# Fitting a minibinder to a viral thiol oxidase

A surface that mixes exposed hydrophobic side chains with amides and charges poses a chemical problem: a binder must cover the nonpolar patches while replacing the hydrogen bonds that polar groups made to water. The helices and loops of this site, on a thiol oxidase from a viral metagenome, formed such a surface. All structures and binding outcomes described here were computed, not measured.

Target sequence: MSPSQWGPPTWIFIHTLVAKIKDDQFPAIGQQVISHIIQICMFLPCPECSIHAKQFWTNVNTKNIQSKQDLINLIFVFHNSINKRRGVRPFKYVDLQYYDTLNLIETFNNFARNFNTNGNMKLLTESFHRGRLLQTLRVWLMSNLSKFNL

Starting minibinder, 74 residues: MSDAERQKERAKEIFRMVLRLFPARNEEQKRRKEELYKEFRKIVDEIAREDDPIYFEVEAFFQESFADVLQRPN

A model of the two together, with the target as the first chain:
């Protein structure tokens, strides 16, 4: 049940994180946001999911992402590339409006609660890396809250 | 041609203009790209209210064309 437990909170957080970036702050933090999203994708609790995410991101030239809307569109295409590989119905573009209504801190807490805690008893190494990722991300997010519409 | 079909062709045309500005090379081009994005979103929202088959045609075009641009070397 792990993918159904951690998957939706993870996607909700990623889309909300991007949606909440203040437009005029994108030059300051946009590439950092991308870097954190890539790190989340590298340590997903599902090895197949991480492999597909890595394949997608390896081919993306992130220097070409110059605005919040570019990044919103990148994450939309990324999400649907994963859905397509999994045989799941595509996420609709109009549904992106949902993330504008959410609270960024609440989505982060829900993501973090589900990302490292439940059902991943394989190796201490994997749990350690996800724990460090979450700690780094939390510190960064708190240090940069003024750059987001909460 | 129906209004939804006309809007579909208009949306595709606008998004092709966005793709020519990817990446934008100066502030004027960045501003132009953002204006085109706003127009594209406006049309897509109108299509979504009226005709699901036409909406999915535009969405498929968007996904394919944007994915190709994201993979371009700089």
């Amino acid at each position: 049940m792990s993918p159904s437990q951690w998957g939706p909170p993870t996607w909700i957080f990623i889309h909300t994180l991007v949606a909440k970036i203040k437009d005029d702050q994108f030059p300051a933090i946009g590439q950092q946001v991308i870097s954190h999203i890539i790190q989340i994708c590298m340590f997903l609790p599902c090895p197949e999911c991480s492999i597909h995410a890595k394949q997608f991101w390896t081919n993306v030239n992130t220097k070409n992402i110059q605005s919040k809307q570019d990044l919103i569109n990148l994450i939309f295409v990324f999400h649907n590339s994963i859905n397509k590989r999994r045989g799941v119905r595509p996420f609709k573009y109009v549904d992106l409006q949902y993330y504008d209504t959410l609270n960024l801190i609440e989505t982060f807490n829900n993501f973090a609660r589900n990302f490292n805690t439940n059902g991943n008893m394989k190796l201490l190494t994997e749990s350690f890396h996800r724990g460090r990722l979450l700690q780094t991300l939390r510190v960064w997010l708190m240090s940069n809250l003024s750059k987001f519409n909460l | 041609m129906s209004d939804a079909e006309r809007q579909k062709e208009r949306a595709k045309e606008i998004f092709r203009m966005v793709l020519r500005l990817f990446p934008a090379r100066n502030e004027e081009q960045k501003r132009r790209k953002e204006e085109l994005y706003k127009e594209f979103r406006k049309i897509v929202d109108e299509i979504a209210r009226e005709d699901d088959p036409i909406y999915f045609e535009v969405e498929a075009f968007f996904q394919e064309s944007f994915a190709d641009v994201l993979q371009r070397p700089n």

Substitutions always refer to the binder. Each mutant was compared with the parent, the best design up to that point.

## 1. Y55N

The predicted effect of Y55N was negative. From helix 3, binder Y55 had hydrogen-bonded to the backbone of target Y93, whereas asparagine held no steady contact. It was probably too short to span the gap, and the starting design remained the parent.

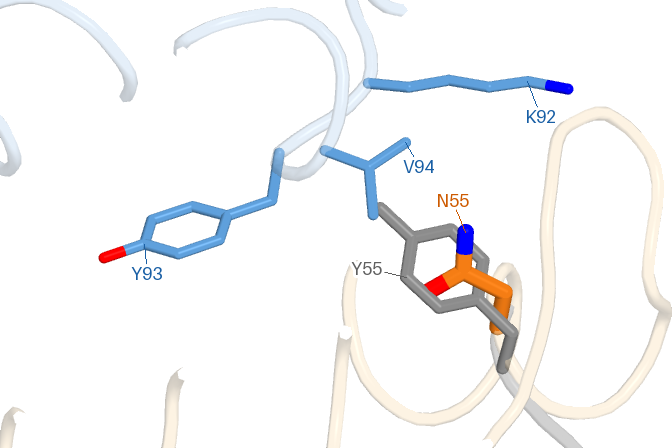
Y55N near target K92, Y93 and V94, with the old side chain gray, the new one orange and target residues blue. Here and below, any dashes link polar atoms that lie close in one sampled model; the text counts only contacts that most of the models share.

## 2. P73A

P73A had a neutral predicted effect and was not kept. Proline and alanine alike only grazed target N61 from the binder's terminal loop, suggesting that the rigid ring mattered little.

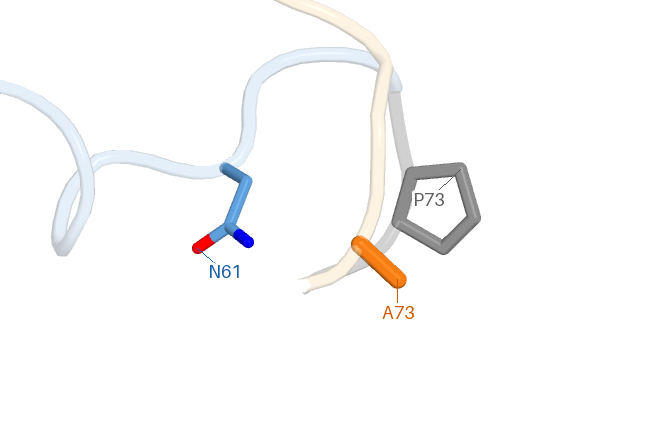
P73A beside target N61.

## 3. F22T

For F22T, the predicted effect was strongly negative. The loop phenylalanine had rested against target N64 and D70, while threonine merely brushed N64. Even polar residues offer surface for packing, and the small, branched replacement apparently could not cover it. The parent stood.

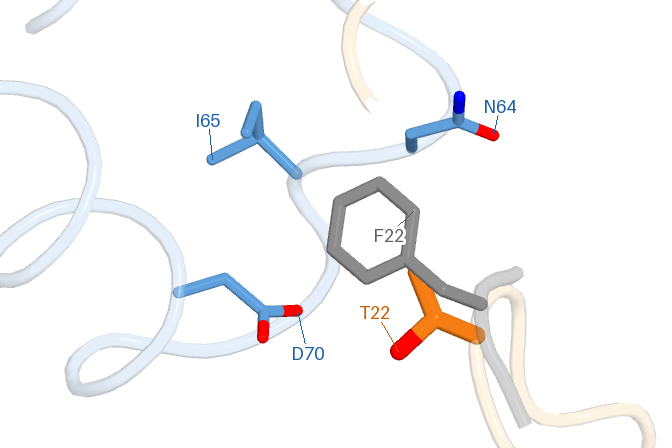
F22T with target N64, I65 and D70.

## 4. E34Q+A48S+Q71A

Together, E34Q+A48S+Q71A had a positive predicted effect, and this mutant became the parent. On helix 2, binder S48 made a backbone hydrogen bond with target K92, where alanine had made no lasting contact, and binder V44 settled against target Y93. Binder position 34 still only skimmed target S67 and Q69, while Q71A gave up packing on target N59. Closer seating of helix 2 may have helped, but no substitution could be credited alone.

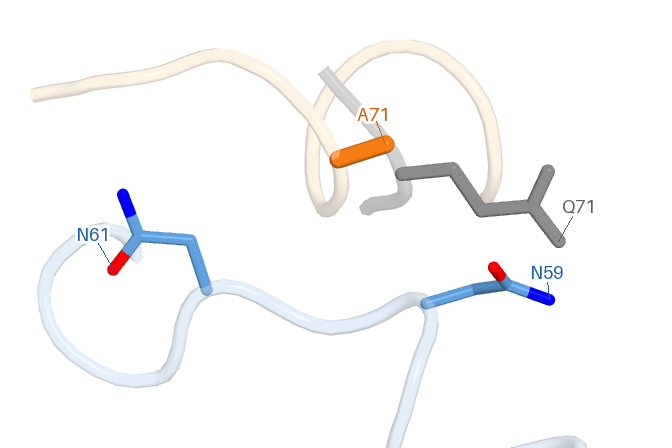
Q71A near target N59 and N61.

## 5. Y55L+Q63E+A71I

Y55L+Q63E+A71I was rejected, its predicted effect being strongly negative. Binder L55 still packed on target K92 but lost the tyrosine's packing and hydrogen bond with target Y93. Binder E63 traded contact with target V77 for packing on F76 and a hydrogen bond to N80, and binder I71 reached target N59. Loss of the tyrosine was a plausible cause, given Y55N, though it was not isolated here.

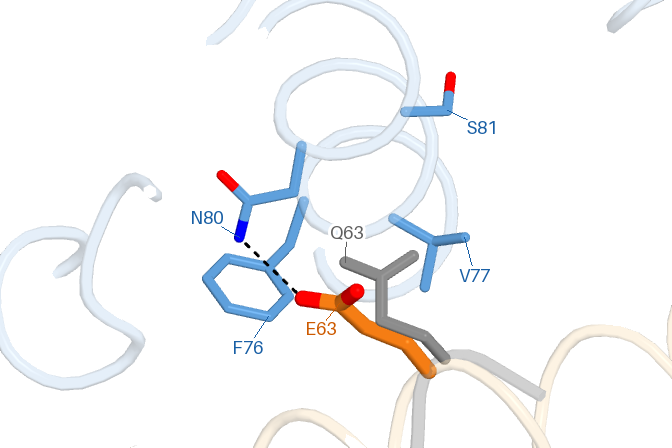
Q63E among target F76, V77, N80 and S81.

## 6. A24S

With A24S, the predicted effect was negligible, and the parent was retained. This loop position kept its backbone hydrogen bond to target Q66, an interaction that either small residue could support.

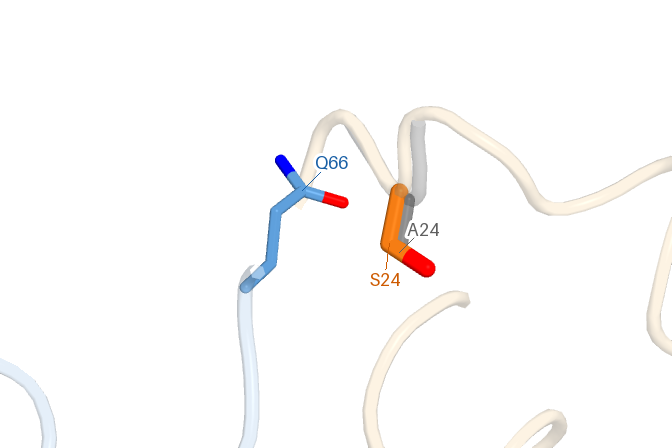
A24S beside target Q66.

## 7. R72H

R72H was neutral in its predicted effect and was set aside. The arginine's backbone hydrogen bonds with target N61 and N64 disappeared, as did those from binder V69 and L70 to N64, while binder P73 gained packing on N64. The contacts did not explain why these losses cost so little.

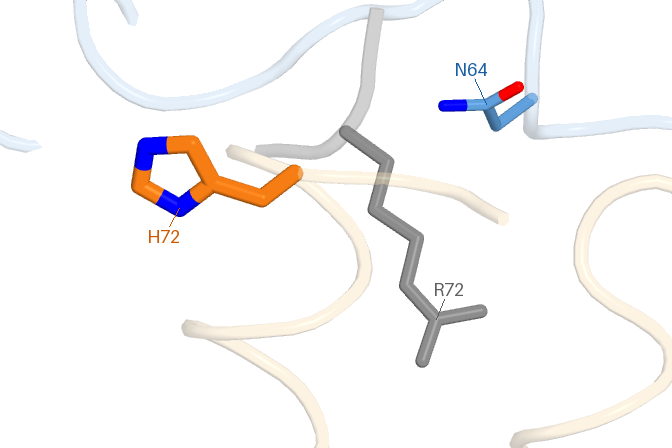
R72H beside target N64.

## 8. E59R+F66H+A71P

A large negative predicted effect followed E59R+F66H+A71P, which was discarded. Binder E59 had contacted target F76 and N80, and binder F66 had covered target N73, L74 and V77. The mutant could not be placed reliably on the target. Charge reversal, a polar ring on a hydrophobic patch or proline in helix 3 could each have contributed.

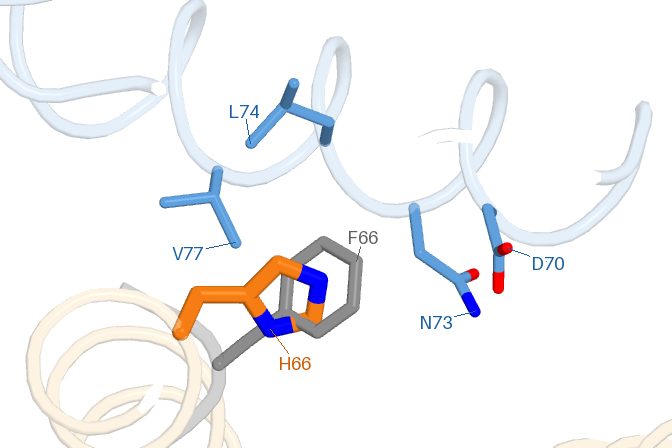
F66H with target D70, N73, L74 and V77.

## 9. F66L

The predicted effect of F66L was positive, making this the new parent. Leucine packed on target N73 but gave up the ring's contacts with L74 and V77, and binder L70 shifted its packing from target I65 to N64. The contacts alone did not account for the gain. Perhaps a smaller side chain that remained nonpolar let helix 3 sit more comfortably.

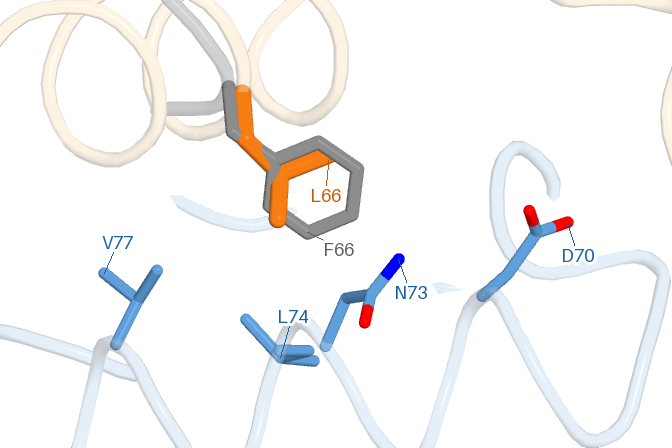
F66L with target D70, N73, L74 and V77.

## 10. P73K

P73K left the prediction essentially unchanged and was not adopted. Like proline and alanine, lysine made only glancing contact with target N61, consistent with a peripheral position.

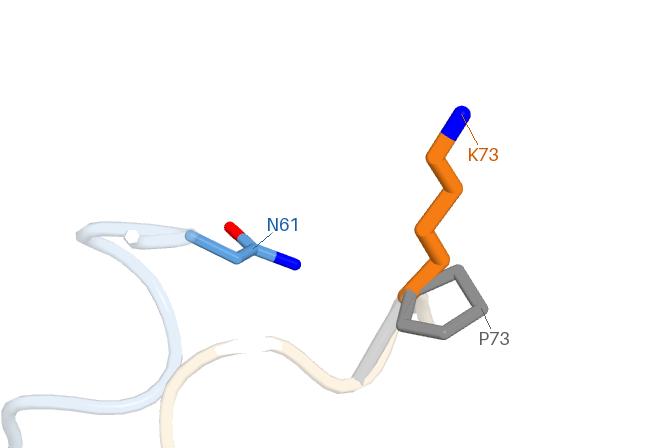
P73K beside target N61.

## 11. Q34E+D45K+L70F

The combination Q34E+D45K+L70F had a neutral predicted effect, so the parent stayed. Binder E34 hydrogen-bonded to target S67, and binder K45 exchanged packing on target V94 for a hydrogen bond to Q97. Binder F70 kept its backbone bonds and spread over target I65, N73 and L74. However, target K92 lost its hydrogen bond with binder S48 and its salt bridge with binder D52. Gains and losses may have cancelled.

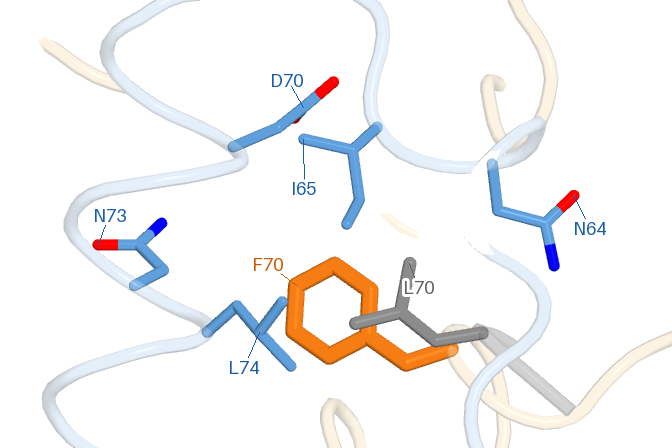
L70F among target N64, I65, D70, N73 and L74.

## 12. Y37K+D45V+Q63V

For Y37K+D45V+Q63V, the predicted effect was sharply negative, and nothing was carried forward. Binder Y37 had packed on target Q69 and hydrogen-bonded to D70, while binder D45 and Q63 had touched target V94 and V77, respectively. No dependable binding arrangement emerged for the mutant. Losing the ring and adding valines, which favor helices poorly, were both possible causes.

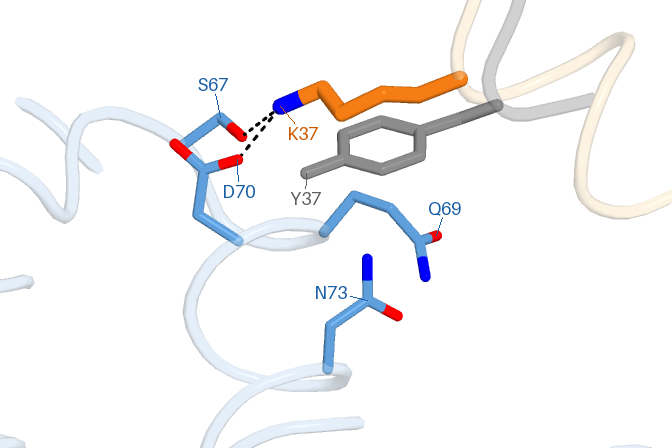
Y37K near target S67, Q69, D70 and N73.

## 13. L21K+F22Y+R72Q

L21K+F22Y+R72Q had a negative predicted effect and was dropped. Binder K21 lost a faint contact with target Q66, and binder Q72 preserved the backbone bonds to target N61 and N64. Binder Y22 kept its packing on target D70 and added a hydrogen bond, but binder Y37 switched from D70 to target N73 and Y93. Helix 2 also lost packing on target Y93 and V94. The new hydroxyl may have competed for the carboxylate, though its role was not isolated.

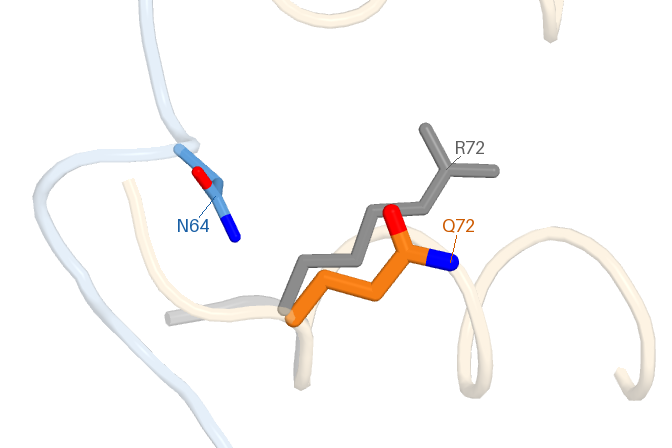
R72Q beside target N64.

## 14. S48Y+D52E+E59Q

No appreciable predicted effect came from S48Y+D52E+E59Q, and the parent was kept. Binder Y48 packed on target K92 and V94, but the hydrogen bond from position 48 and the salt bridge from position 52 to K92 were gone. Binder Q59 stayed on target F76 and bonded to the backbone of F91 and Y93. Its amide, able to donate as well as accept hydrogen bonds, may have offset the losses.

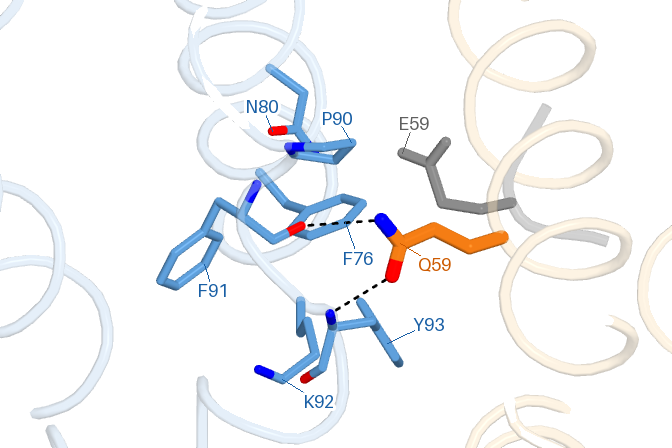
E59Q near target F76, N80, P90, F91, K92 and Y93.

## 15. L21F+E59K+V69A

With L21F+E59K+V69A, the predicted effect was large and negative, leaving the parent in place. Binder F21 still only grazed target Q66, and binder A69 kept the backbone bond to target N64. Binder K59 packed on target F76 and hydrogen-bonded to N80, while binder Y55 lost packing on target Y93. Together with E59R, this suggested that positive charge was unwelcome here, perhaps because of nearby target K92, but neither was tested alone.

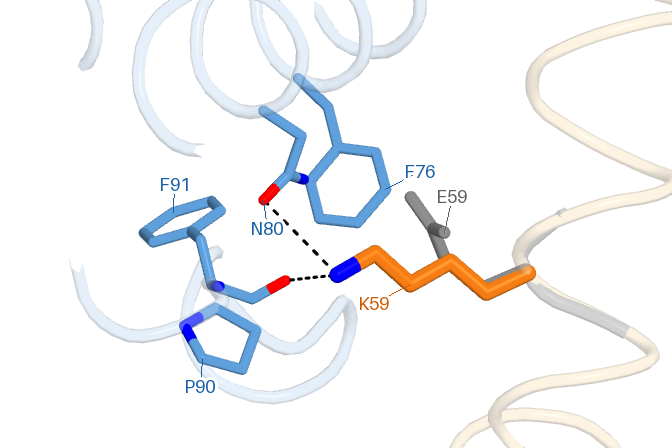
E59K near target F76, N80, P90 and F91.

## 16. A24S

On the F66L parent, A24S had a neutral predicted effect and was not retained. The backbone bond to target Q66 persisted, and a new hydrogen bond between binder N74 and target N64 brought no evident benefit.

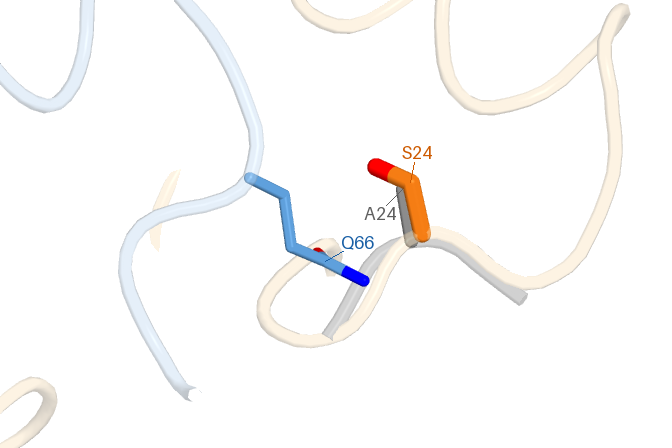
A24S next to target Q66.

## The resulting design

The best design carried E34Q+A48S+F66L+Q71A. Its predicted binding was far better than that of the starting design, and its interface was modelled with confidence.

Final sequence: MSDAERQKERAKEIFRMVLRLFPARNEEQKRRKQELYKEFRKIVDEISREDDPIYFEVEAFFQESLADVLARPN

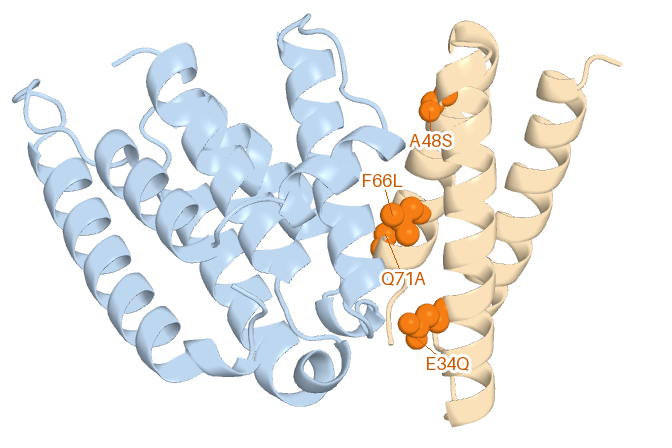
The final complex, with the target pale blue, the binder pale orange and side chains that differ from the start as orange spheres.

## What the predictions favored

The clearest preferences were for phenylalanine at binder position 22, against target D70, tyrosine at 55, against target K92 and Y93, and leucine rather than phenylalanine at 66, against target N73. Binder Y37 and K33 also engaged target D70, and binder F62 covered target N73, F76, V77 and Y93, although none was varied alone. Binder S48 and D52 held target K92, but other contacts appeared able to compensate for them. Binder positions 24, 72 and 73 tolerated the single substitutions tried.

The predictions argued against small polar residues at binder positions 22 and 55. Less certainly, they disfavored positive charge at 59, where glutamate or glutamine served, along with loss of Y37 and proline in helix 3. Overall, they favored well-fitted aromatic and aliphatic side chains over simply adding contacts.